The target, an extracellular repeat of the HAF family from Kibdelosporangium aridum: MITGTVQQGSVSYAVRWERNGSITKLDALPGGQSAEGTEINDTGMIVGWSLDAGGESRPVRWAADGSVTDLGVLRGHVWGYAEAVSNNGMAVGRSIGTNVRGVRWSR

The starting design, a minibinder of 74 residues: MTYLITFRLDDRILRFLASPDDDEIILLLERPVDGPGWIERIVRVRGDRFLVDGEPPSPELAALLRAIRAFVRQ

Folding the sequences together gives this model.
């Protein structure tokens, strides 16, 4: 399995190329206009980012079934990006506000 | 309507410019994950097979090209 991104004009969405040869669309957060998958692990979990309904970039995780979870940012921060995911589901990335901090999200 | 579809395959990033309106040609851009610069390749569709700059692609790239064509045409 590998993750990818589809762009159509100003809109993007994450995809996964499945073991059966099909491409599956992964939905953005509710109201989000764009998203991107950054890394996939061996169980099919993908991390990356999605815009939310307010247009802010949120760190997200897609489960193997395609469901999306907003991982959250540090208190007082505004944006975030998940950048890597382990095979046991731990994610790491960045949380952004008045400063930039590395963060870890548990399974 | 044109789809720009990006996948990482092994140590390369592949971008496909594909349209349901023109299913005979796909533009393929590729680069190493760690490198700058895109190399342009022309994918021509010949029935159920592909030619990438006149040569058959690897089995894995062929499978991805089939998946992309199916996705774009649905």
């Amino acid at each position: 399995m590998i993750t990818g991104t589809v762009q159509q004009g100003s809109v993007s969405y994450a995809v996964r190329w499945e073991r059966n040869g099909s491409i599956t669309k992964l939905d953005a957060l509710p109201g989000g206009q764009s998203a991107e998958g950054t890394e996939i692990n061996d169980t099919g979990m993908i991390v990356g980012w999605s815009l939310d309904a307010g247009g802010e970039s949120r760190p997200v995780r897609w489960a193997a079934d395609g469901s999306v979870t907003d991982l959250g940012v540090l208190r007082g921060h505004v944006w975030g990006y998940a950048e890597a995911v382990s095979n046991n589901g731990m994610a790491v990335g960045r949380s952004i506000g008045t400063n930039v901090r590395g963060v870890r999200w548990s399974r | 309507m044109t789809y720009l579809i990006t996948f990482r395959l092994d140590d390369r990033i592949l971008r496909f410019l594909a349209s349901p309106d023109d299913d005979e040609i796909i533009l393929l851009l590729e680069r190493p994950v760690d490198g700058p610069g895109w190399i342009e390749r022309i994918v021509r569709v010949r029935g159920d097979r592909f030619l990438v700059d006149g040569e058959p692609p690897s089995p894995e790239l062929a499978a991805l090209l089939r998946a992309i064509r199916a996705f774009v045409r649905q």

The site lies on the target's strands. Its Ile2 to Gln8 stretch offers backbone for pairing with the binder's first strand, while its Val6, Tyr13, Val15, Trp17 and Ile23 form a largely nonpolar surface for that strand and the binder's helix. All structures and binding effects here are computed, not measured.

The first variant has glycine in place of Ala67, a helix residue resting on the target's Ile23. It looks, in prediction, like neither a better nor a worse binder than the start, which is retained. Gly67 only grazes the target, but the binder's Ile68 now meets Ile23 and may compensate.

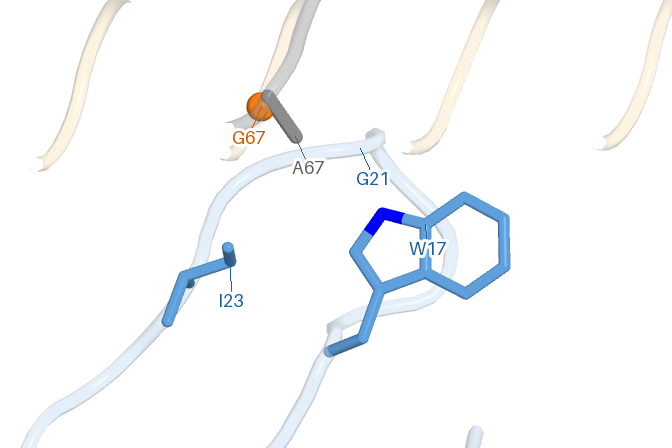
Glycine in place of Ala67 near target Trp17, Gly21 and Ile23, with the old side chain gray, the new residue orange and the target's residues blue. The close-ups each come from a single predicted structure, whose polar contacts are dashed; the discussion ignores those that don't recur across predictions.

Introduce serine in place of Ala63, which lies in the helix against the target's Trp17, and no shift in binding is predicted. Serine keeps that contact, suggesting that either small side chain fits. The swap is not carried forward.

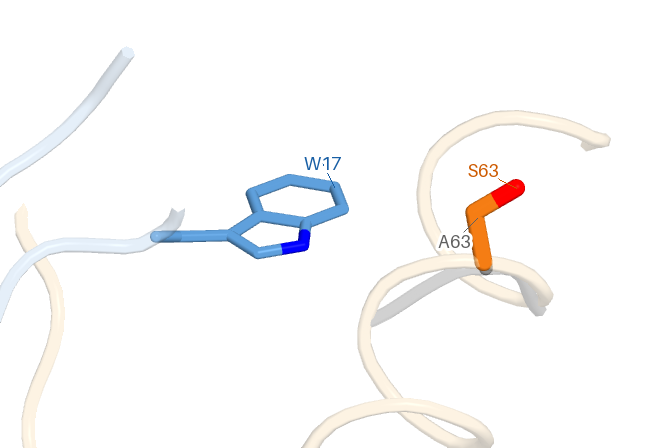
Serine in place of Ala63, beside target Trp17.

Three helix swaps come together: leucine in place of both Glu60 and Ile68, and glutamate in place of Phe71. On the target, Glu60 touches Trp17, Ile68 skims Ile23, and Phe71 covers Val6, Tyr13 and Ile23. The modelled target is engaged far worse than by the start. No reliable pose emerges to show which swap is responsible.

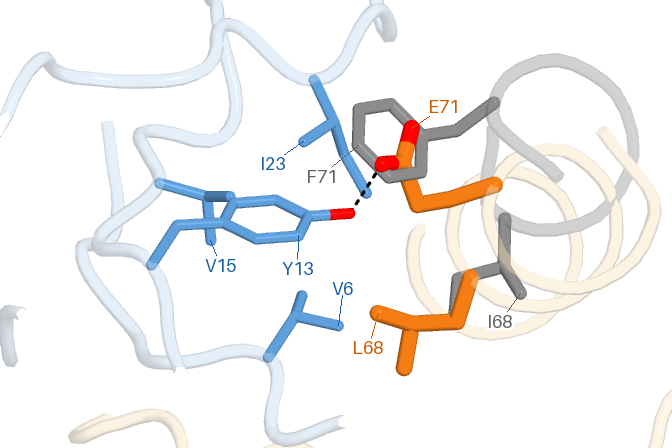
Glutamate in place of Phe71 and leucine in place of Ile68, near target Val6, Tyr13, Val15 and Ile23.

With only glutamate in place of Phe71, over that same patch, predicted affinity falls. The pose is uncertain, but a charge probably substitutes poorly for a ring on a nonpolar surface. The drop is smaller than before, so the leucines seem to have added harm.

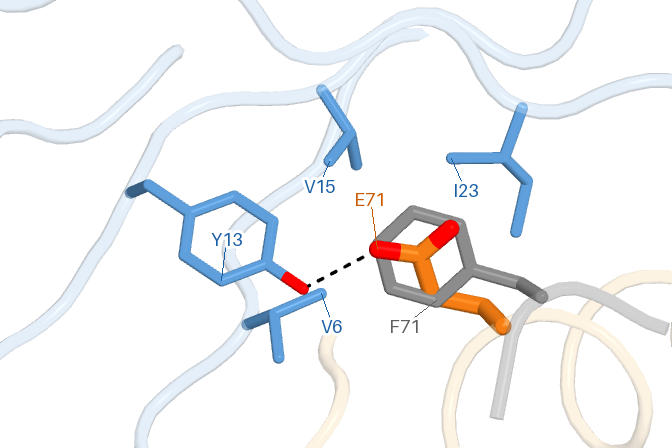
Glutamate in place of Phe71, near target Val6, Tyr13, Val15 and Ile23.

Arginine goes in place of Phe7, a first-strand residue nestled among the target's Ile2, Thr3, Gly4, Val15, Trp17 and Ile23. Binding is expected to be far poorer. The binder has no dependable placement, plausibly because burying a charge there is costly.

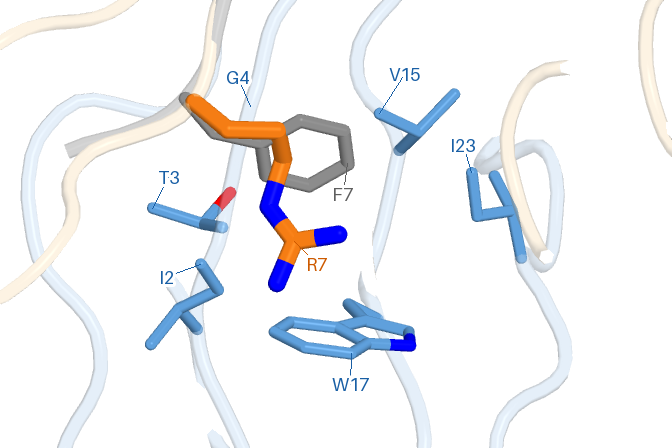
Arginine in place of Phe7, overlaid on the earlier pose near target Ile2, Val15, Trp17 and Ile23.

With leucine in place of Phe7, in the same pocket, the binder is predicted to grip the target worse. Its contacts are unresolved, but nonpolar character alone appears insufficient: leucine lacks the ring's broad, flat face.

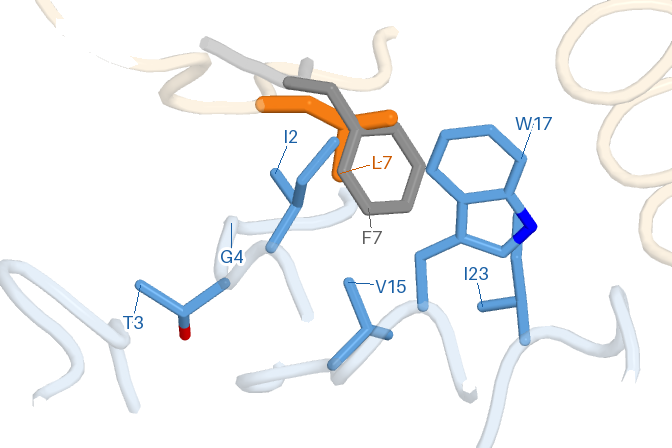
Leucine in place of Phe7, among target Ile2, Val15, Trp17 and Ile23.

The next variant has tyrosine in place of Phe7, isoleucine in place of Leu9 and glycine in place of Ala63. Leu9, in a loop, brushes the target's Ile2 and Trp17, and the other two also touch Trp17. It looks like a much worse binder in prediction, with no trustworthy pose. Burying tyrosine's hydroxyl may be costly, though no swap is isolated.

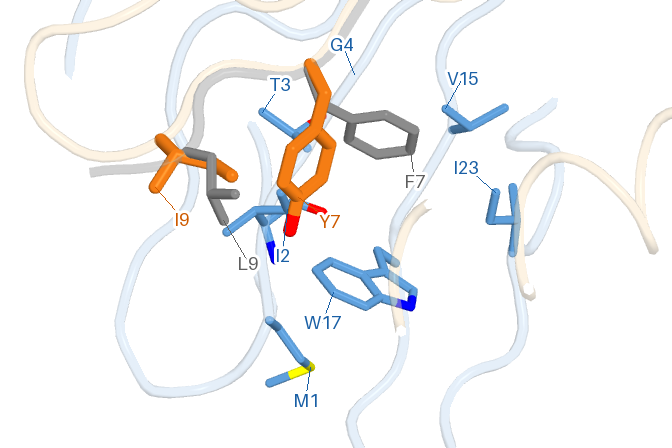
Tyrosine in place of Phe7 and isoleucine in place of Leu9, overlaid on the earlier pose near target Ile2, Val15 and Trp17.

Introduce alanine in place of Phe7, phenylalanine in place of Glu60 and glutamate in place of Ala63, all neighbours of the target's Trp17, and computed binding declines. The pose is unsettled, and an emptied pocket is one plausible cause. The start remains the best design so far.

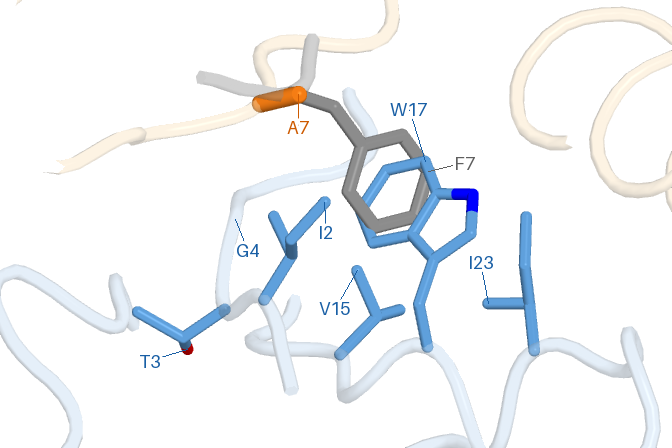
Alanine in place of Phe7, among target Ile2, Val15, Trp17 and Ile23.

With tryptophan in place of Glu60, which leans on the target's Trp17, the modelled target is engaged better. Trp60 keeps that contact, and the binder's Arg8 gains a backbone hydrogen bond with the target's Thr3. An aromatic partner likely suits Trp17 better than a carboxylate and may help the strand pairing extend. This swap is kept.

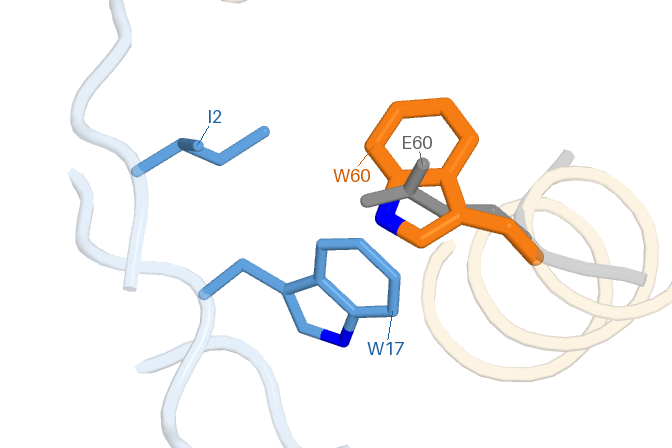
Tryptophan in place of Glu60, near target Ile2 and Trp17.

Methionine goes in place of Ile5, proline in place of Leu64 and glutamate in place of Ala67. On the target, Ile5 touches Val6, Leu64 touches Trp17, and Ala67 now spans Trp17 and Ile23. Binding is expected to be far poorer. No firm pose results; proline may disrupt the helix, and glutamate would face nonpolar side chains.

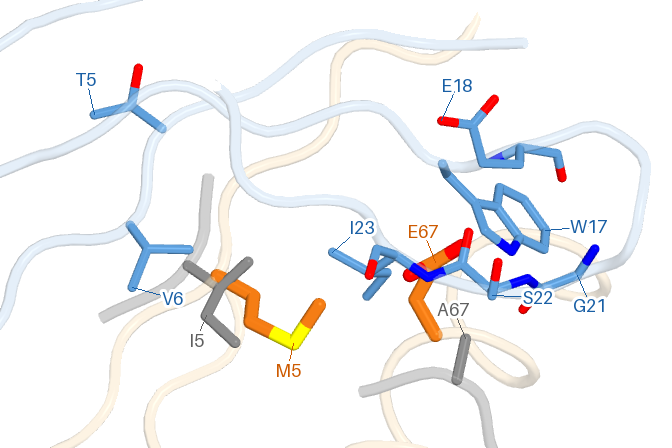
Glutamate in place of Ala67 and methionine in place of Ile5, overlaid on the earlier pose near target Val6, Trp17 and Ile23.

Another variant puts serine in place of Met1 and arginine in place of Tyr3, both against the target's Gln8, plus glycine in place of Ala67 over Trp17 and Ile23. It is predicted to grip better, and all three swaps are kept. Arg3 lies against the target's Val6 and Gln8 and hydrogen bonds to the latter, Ser1 and Gly67 make only glancing contact, and Ile68 reaches the target's Ile23. Glycine alone was neutral earlier, which points tentatively to the polar pair near Gln8.

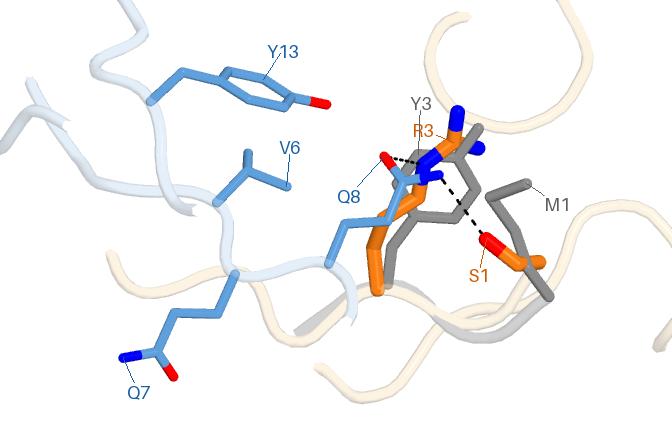
Arginine in place of Tyr3 and serine in place of Met1, near target Val6, Gln7, Gln8 and Tyr13.

Along the first strand, threonine goes in place of Arg3, and tyrosine in place of both Ile5 and Arg8. Arg3 and Ile5 cover the target's Val6 and Gln8 between them, while Arg8 pairs with its Thr3, rests on Thr38 and hydrogen bonds to that residue's backbone. The variant looks like a far worse binder in prediction. Its placement is unclear, though two bulky rings could crowd the paired strands.

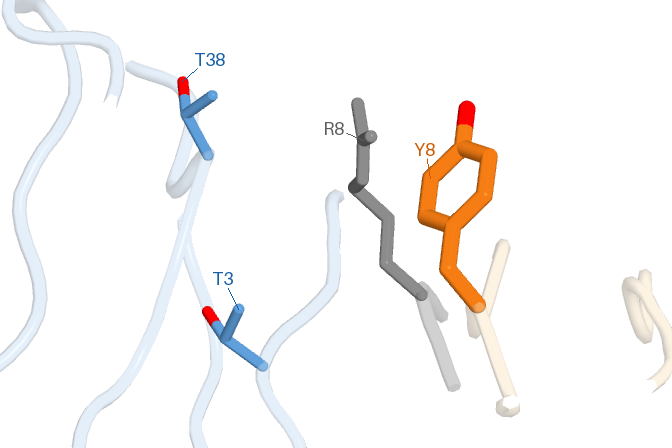
Tyrosine in place of Arg8, beside target Thr3 and Thr38.

Introduce tryptophan in place of Phe7 in the pocket, serine in place of Glu30, which has no lasting target contact, and serine in place of Ala63 by the target's Trp17, and predicted binding improves. Trp7 keeps the pocket contacts and adds the target's Arg16, Ser63 still meets Trp17, and the binder's Leu4 stops packing against the target's Gln7. The larger ring may fill the pocket more fully. All three swaps carry forward.

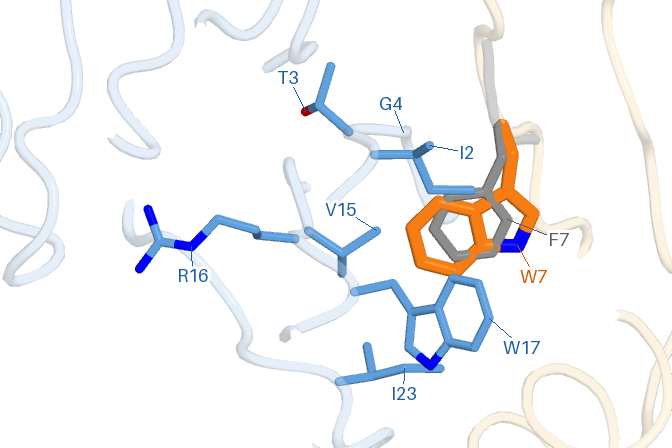
Tryptophan in place of Phe7, among target Ile2, Val15, Arg16, Trp17 and Ile23.

Next come glutamate in place of Arg3, glutamine in place of Leu4 and lysine in place of Leu64. On the target, Arg3 contacts Val6 and Gln8, Leu4 pairs with the Gln7 backbone, and Leu64 touches Trp17. The modelled target is engaged far worse than by the best design so far. Without a credible pose, both the charge reversal and the lysine against Trp17 are suspects.

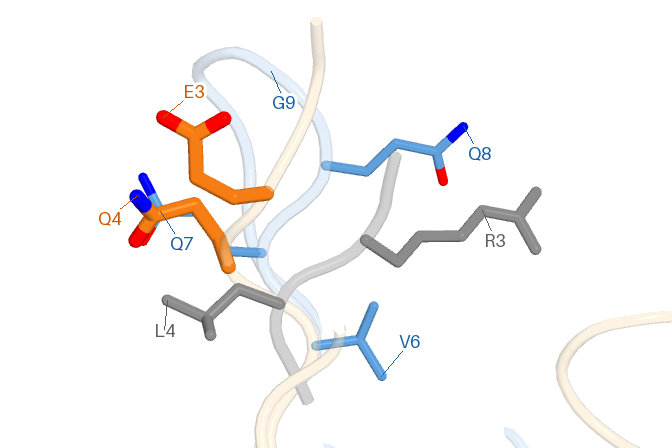
Glutamate in place of Arg3 and glutamine in place of Leu4, overlaid on the earlier pose near target Val6, Gln7 and Gln8.

With phenylalanine back in place of Trp7, which spans the pocket out to the target's Arg16, computed affinity falls. Phe7 misses the target's Arg16 and Ile23, and the binder's Arg8 loses its hold on the target's Thr38. This lone reversal supports a real contribution from tryptophan to the earlier predicted gain.

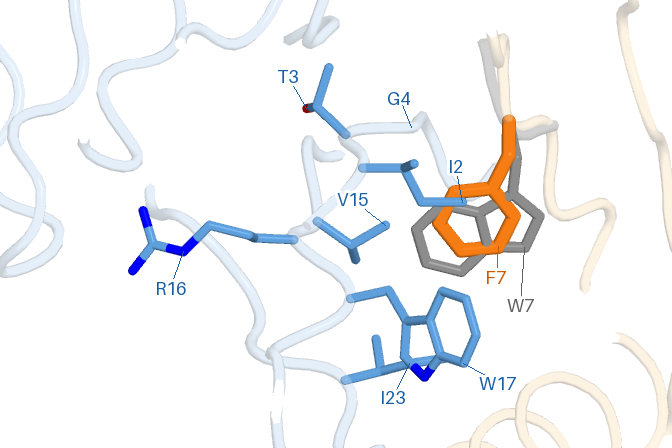
Phenylalanine in place of Trp7, among target Ile2, Val15, Arg16, Trp17 and Ile23.

If aspartate is put in place of Pro36, a loop residue with no persistent target contact, binding is expected to be comparable. Aspartate also stays off the interface, which likely explains the result. The swap is set aside.

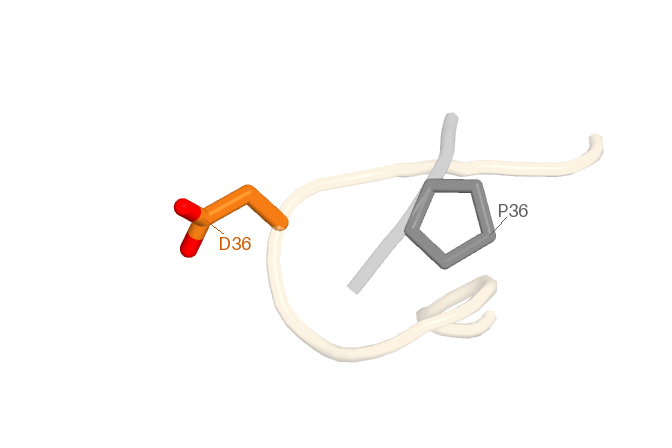
Aspartate in place of Pro36, with the old binder overlaid on the new pose and no target residue close enough to draw.

With aspartate in place of Leu29, a third-strand residue also off the interface, the binder is predicted to grip better, and the swap is kept. Asp29 finds no stable partner on the target, and the binder's Arg3 loses its hydrogen bond to the target's Gln8. The contacts do not explain this gain.

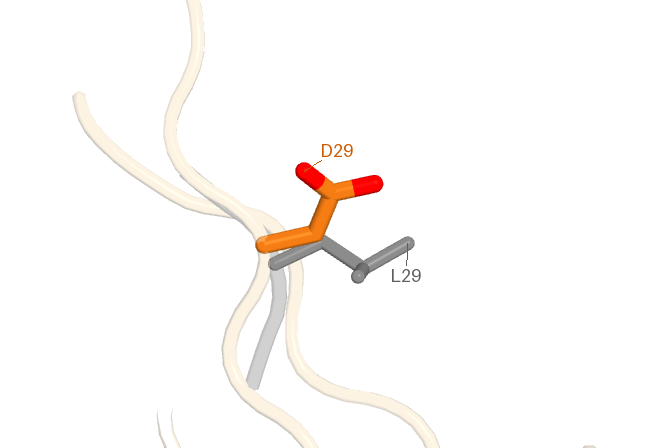
Aspartate in place of Leu29, with no target residue close enough to draw.

Tyrosine goes in place of Ser1, which by now hydrogen bonds to the target's Gln8. This variant looks like a far worse binder in prediction. Tyr1 merely rests against Gln8, while the binder's Arg3 regains its bond there. A small polar residue may fit this end better, though the exchange of bonds hardly explains so large a loss.

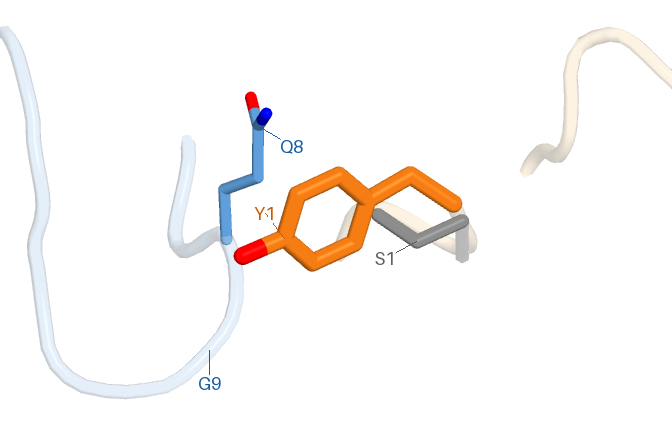
Tyrosine in place of Ser1, beside target Gln8 and Gly9.

The best design overall is the variant that introduces Asp29, predicted to bind far better than the start: STRLITWRLDDRILRFLASPDDDEIILLDSRPVDGPGWIERIVRVRGDRFLVDGEPPSPWLASLLRGIRAFVRQ

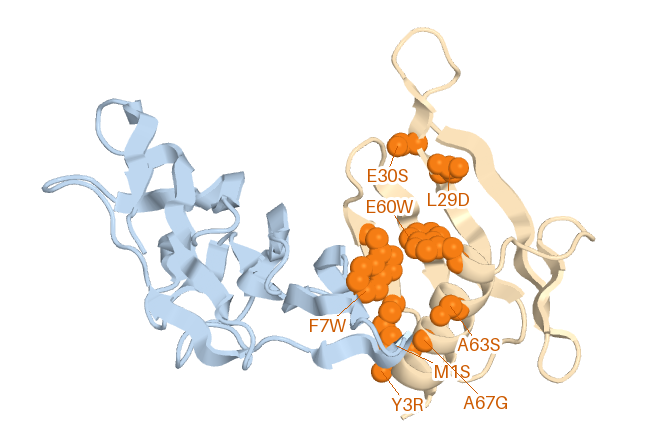
The final complex, with the target pale blue, the binder pale orange and the side chains that differ from the start as orange spheres.

The predictions favor a binder strand whose residues 4, 6 and 8 pair through the backbone with the target's Gln7, Thr5 and Thr3. Binder position 7 anchors it in the nonpolar pocket, where tryptophan does better than phenylalanine, and phenylalanine better than leucine or arginine. Near the target's Gln8, they favor a small polar residue at position 1 together with arginine at 3.

On the helix, they favor tryptophan at 60, a small residue at 63 and leucine at 64 around the target's Trp17, with nonpolar Ile68 and aromatic Phe71 covering its Ile23 and Tyr13 region. Aspartate at 29 helps for reasons unseen. The predictions argue against arginine at 7, glutamate at 71 and a bulky ring at 1. Less certainly, because those swaps come in groups, they also argue against proline or added charge on the helix's contact face and tyrosines along the pairing strand.